Biochemist: The target is FlgA, a flagellar basal body P-ring formation protein from Parvularculaceae.

Its sequence is: MKRALFTTAVLFAAIAPGAAQDLAALAPTPQNVANSAKGDIPMSSVMPVKQKPAVVKAAHNLRAGTVLHASDLIAEGEDADALDLFVGMELKRALYKGVKLSPNDVGLPTAVQRNAIVTLEFVRGPLMITTEGRALDAGAVGEAVRVMNLNSKTILTAVITGPNKAVAK

The starting minibinder is: EHDYEDDDFVYFDLELPAAGAGGSRIATFRARLRKNPNMSRREMRRLIRREARKRFGMPPPPDEEQ

How does it sit on the target?

Structural biologist: It has no reliably predicted placement. All structures and binding effects here are computed, not measured. Changes are always in the binder, and residues numbered above 66 are the target's. Each candidate is built on, and compared with, the best design so far, the baseline.

Biochemist: What does A18→F do, in the second strand?

Structural biologist: Predicted binding is greatly improved, making this the baseline. The binder now has a defined pose, with F18 against the target's loop residues N151 and S152. The ring probably supplies a contact surface that alanine is too small to offer.

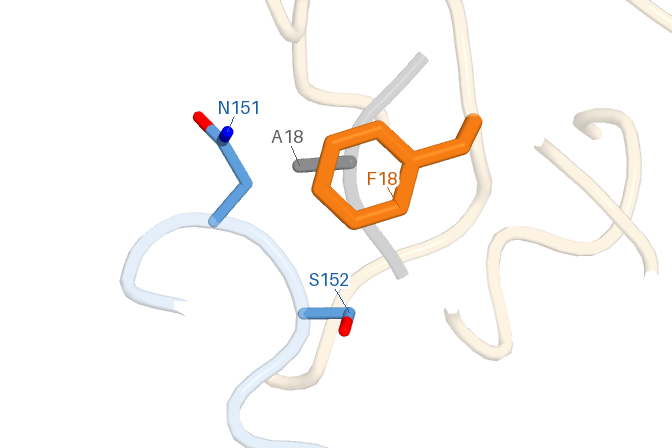
A18→F near N151 and S152, with the old binder laid onto the new pose, the old side chain gray, the new one orange and target residues blue. Only one of the repeated predictions is pictured each time, with dashes for its possible hydrogen bonds; only those that persist from model to model count as bonds in the text.

Biochemist: And L33→R/F56→W/M58→V, in the third strand and the loop after the helix?

Structural biologist: That scores far below the baseline. L33 lay against target P126 and L127, and F56 against L120, I129, T131 and L156, but now no dependable pose emerges. Added charge and bulk may suit these largely nonpolar surfaces poorly, though no single change can be blamed.

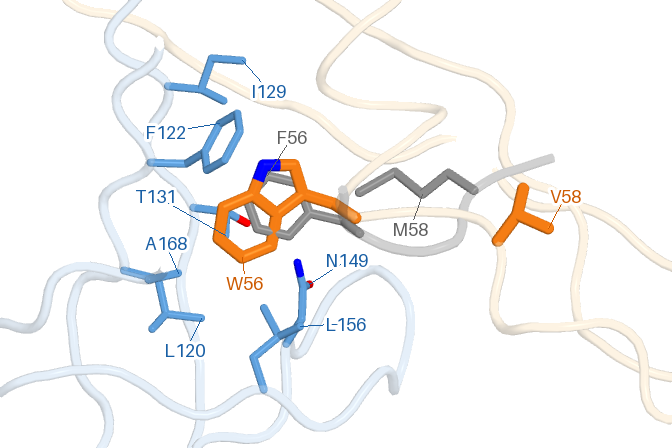
F56→W/M58→V with target L120, F122, I129, T131 and N149.

Biochemist: What about F56→L/M58→Y in that loop?

Structural biologist: Computed binding goes up, and both changes are kept. L56 retains the contacts with L120 and I129, adds F122, and moves its backbone hydrogen bonding from S152 and T154 to N149. Where M58 only grazed the target, Y58 hydrogen-bonds to T131 and N149 and rests against N151, a plausible match for this polar patch. The binder's R34, A52 and G57 also gain contacts.

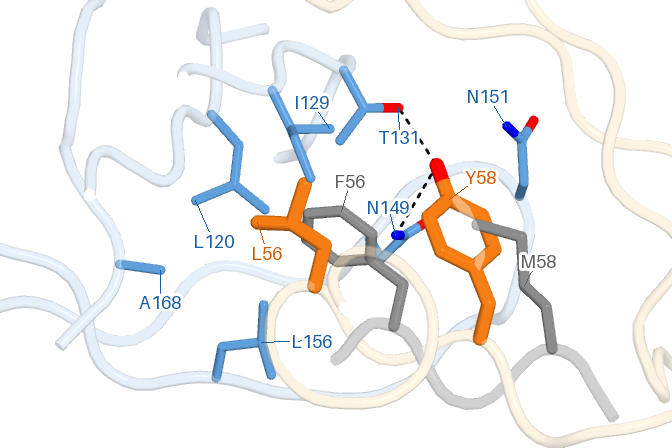
F56→L/M58→Y with target L120, I129, T131, N149 and N151.

Biochemist: How does F29→I/L47→Y/R55→N fare, across the third strand and helix?

Structural biologist: It scores above the baseline and replaces it. Y47 reaches target L127, whereas L47 had no stable contact. N55 stays against F122 without arginine's positive charge near target R124, probably relieving repulsion. Together these seem to outweigh I29's looser contact with I129, L33's loss of P126 and Y58's lost hydrogen bond to N149.

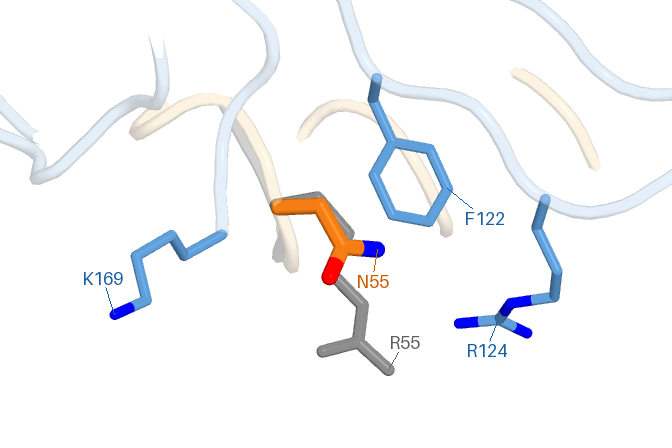
R55→N with target F122, R124 and K169.

Biochemist: What happens with I29→S/E51→K, in the same strand and helix?

Structural biologist: The predicted effect is strongly negative. K51 still touches L127, but E51's salt bridge to target R124 is gone. Reversing that charge is a likely cost, and new hydrogen bonds from S29 to T131 and N151 do not rescue the candidate.

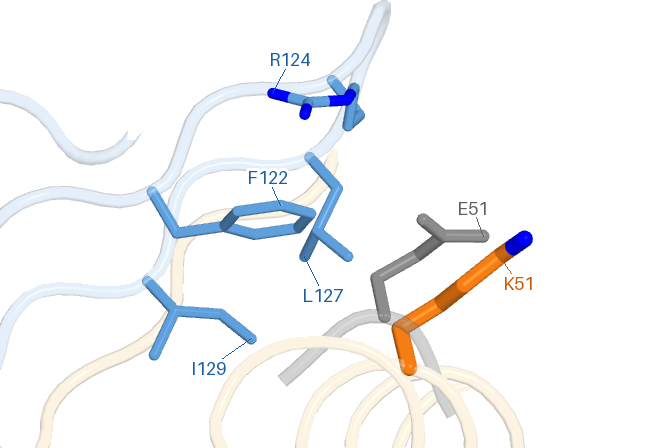
E51→K with target F122, R124, L127 and I129.

Biochemist: And R32→V/A52→S/L56→E, spanning strand, helix and loop?

Structural biologist: Computed binding goes down sharply. V32 preserves the backbone pairing and packing with target M128. However, S52 only brushes I129, where alanine sat snugly, and E56 loses leucine's packing with L120, F122, I129 and T131. Polar side chains appear ill suited to this hydrophobic patch.

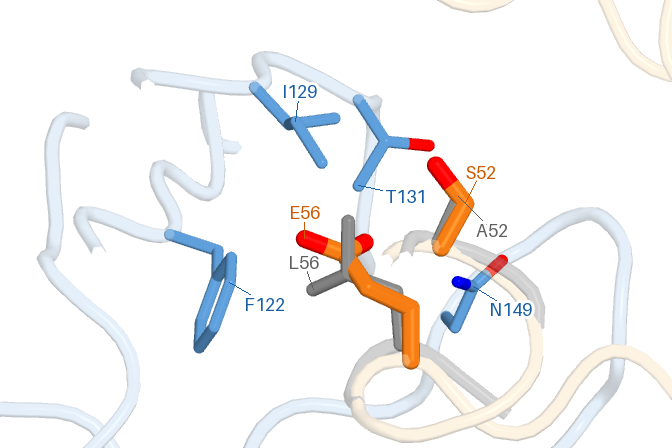
A52→S/L56→E with target F122, I129, T131 and N149, the old binder laid onto the new pose.

Biochemist: What about F18→M/L56→F?

Structural biologist: Predicted binding is reduced. M18 keeps S152 but loses N151. F56 touches more of the target than leucine, adding E121, L156 and A168, yet A52 parts from I129 and Y58 stops packing against T131. The larger ring may unsettle its neighbours, although M18 could also be responsible.

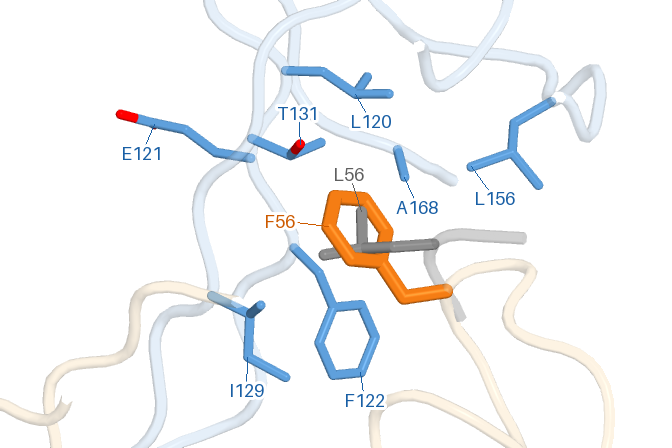
L56→F with target L120, E121, F122, I129, T131, L156 and A168.

Biochemist: How about R30→A/Y58→F, in the third strand and loop?

Structural biologist: Predicted binding is essentially unchanged, so the baseline stays. Position 30 pairs with target T130 through its backbone, which alanine can do too. F58 loses tyrosine's hydrogen bonds but still lies against T131, N149 and N151, suggesting that the ring matters more than the hydroxyl.

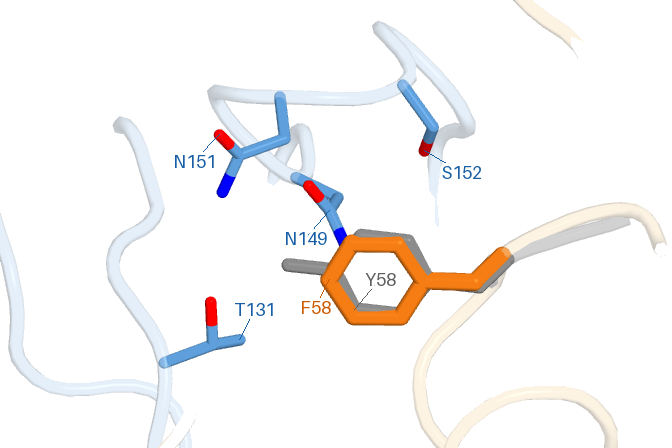
Y58→F with target T131, N149, N151 and S152.

Biochemist: What comes of R32→M/R34→L/I48→N, in the third strand and helix?

Structural biologist: It scores far lower, and the binder can no longer be placed with confidence. In the baseline, R32 meets target M128, R34 meets P126 and I48 meets I129. A polar asparagine may spoil that last hydrophobic contact, but the effects cannot be separated.

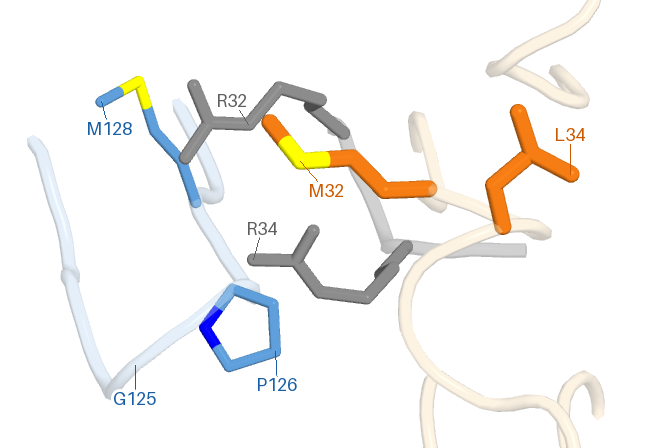
R32→M/R34→L with target G125, P126 and M128, the candidate laid onto the baseline's pose.

Biochemist: And N55→W alone, in the helix?

Structural biologist: The predicted effect is negative. Tryptophan rests on F122 as asparagine does, and the binder even gains contacts elsewhere, with P126 and N149. The contacts do not explain this result.

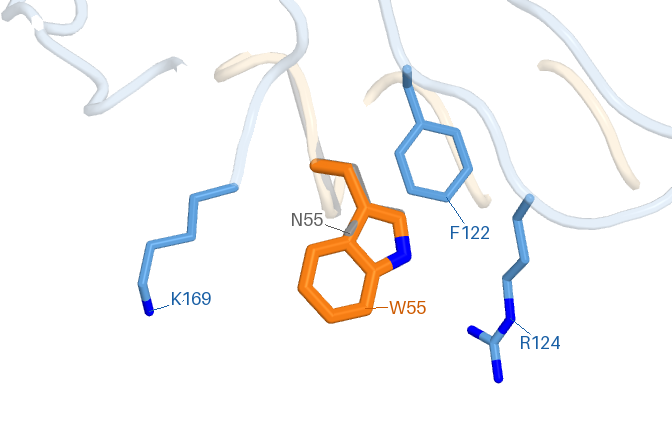
N55→W with target F122, R124 and K169.

Biochemist: What does F9→M/R34→K do, in the second and third strands?

Structural biologist: It scores about level with the baseline and is not kept. M9 settles against target P126, which F9 only skimmed, and K34 preserves arginine's contact with that proline. This spot seems to tolerate conservative replacements.

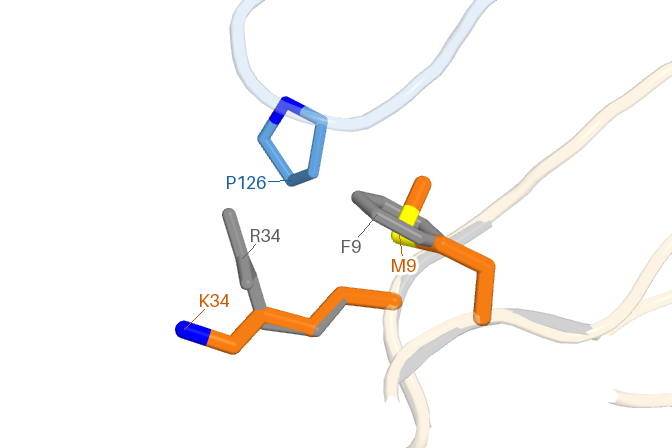
F9→M/R34→K with target P126, the old binder laid onto the new pose.

Biochemist: How does R32→A/N55→M compare?

Structural biologist: Predicted binding is greatly reduced. A32 keeps the backbone hydrogen bond to M128 but loses the packing against it, while M55 still contacts F122. That hints that arginine's long side chain contributes beyond strand pairing, though M55 may share the cost.

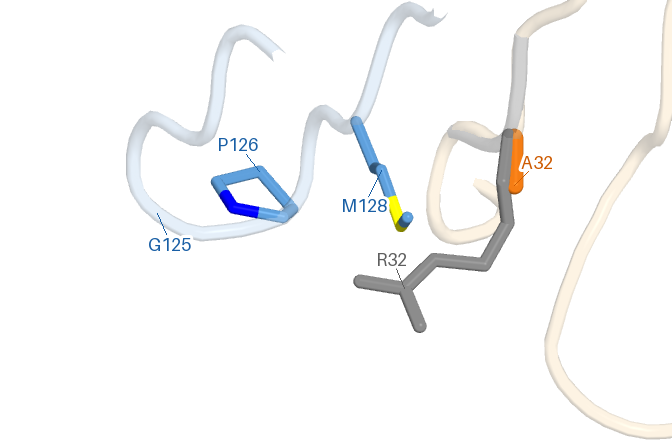
R32→A with target G125, P126 and M128.

Biochemist: And R30→V/L56→A?

Structural biologist: Computed binding goes down steeply. V30 still pairs with T130, but A56 packs only against F122, giving up L120, I129 and T131. The salt bridge from E51 to R124 and A52's contact with I129 disappear too. Alanine probably leaves the hydrophobic patch underfilled.

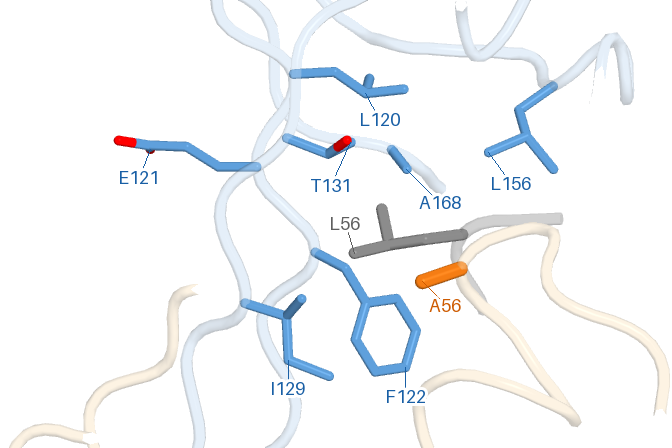
L56→A with target L120, F122, I129 and T131.

Biochemist: What about F9→Y/Y47→S/Y58→M?

Structural biologist: This candidate scores below the baseline. Y9 gains packing with P126, but S47 no longer reaches L127. M58 retains only N149, losing tyrosine's packing and hydrogen bonds with T131 and N151. Removing the rings at 47 and 58 plausibly costs more than Y9 returns.

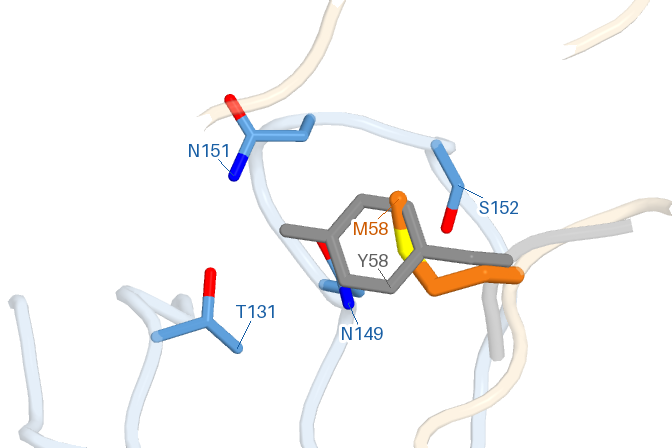
Y58→M with target T131, N149, N151 and S152.

Biochemist: What happens with R34→F/L56→Y?

Structural biologist: There is a large negative predicted effect. F34 adds a backbone hydrogen bond with P126, and Y56 bonds to the backbone of L120 and E121. Yet A52 loses its packing with I129, and Y58 with T131, just as in the candidate carrying L56→F. An aromatic ring at 56 may again be displacing its neighbours.

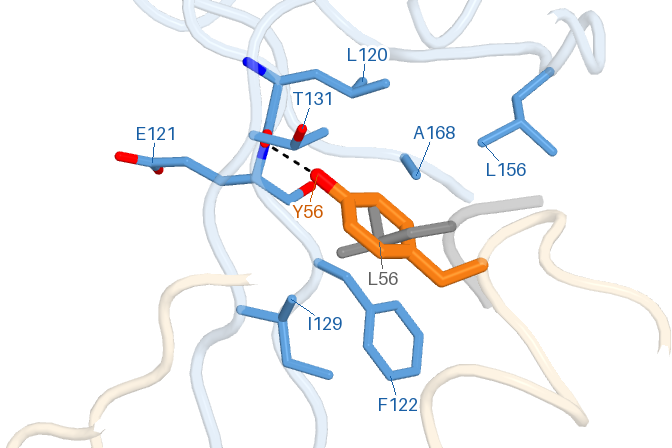
L56→Y with target L120, E121, F122, I129, T131 and A168.

Biochemist: And R32→M/L56→R?

Structural biologist: Predicted binding is much reduced, and the pose becomes uncertain. Arginine puts a charge where leucine met L120, F122 and I129, a likely mismatch, although replacing R32 beside M128 may also contribute.

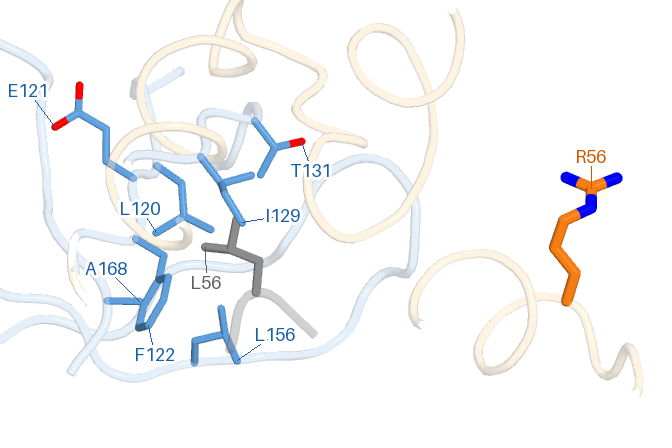
L56→R with target L120, F122, I129 and T131, the candidate laid onto the baseline's pose.

Biochemist: Which design comes out best overall?

Structural biologist: The one carrying A18→F/F29→I/L47→Y/R55→N/F56→L/M58→Y. It scores far above the start and has a confidently predicted interface.

Its sequence is: EHDYEDDDFVYFDLELPFAGAGGSRIATIRARLRKNPNMSRREMRRYIRREARKNLGYPPPPDEEQ

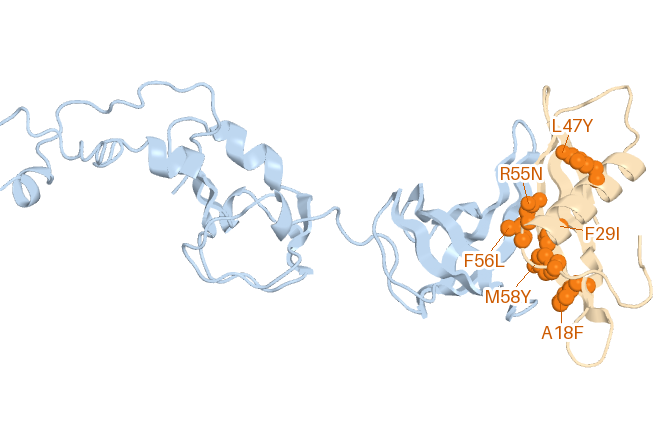
The final complex, with the target pale blue, the binder pale orange and side chains that differ from the start as orange spheres.

Biochemist: So what does this target want from a binder?

Structural biologist: The predictions favor a strand that pairs with the target's backbone at T130 and M128 through binder positions 30 and 32, preferably with arginine at 32. Alongside it, A31, I48 and A52 cover target I129, while L33 and Y47 cover L127. They favor a medium-sized hydrophobic side chain, leucine, at 56 against L120, F122 and I129, and aromatic rings at 18 and 58 around N151. Near target R124, they favor glutamate at 51 and a small, neutral asparagine at 55.

They disfavor positive charge near R124, tryptophan at 55, polar replacements facing I129, and charged, tiny or aromatic side chains at 56. Only A18→F and N55→W are tested alone, so the other preferences are inferred from changes made together.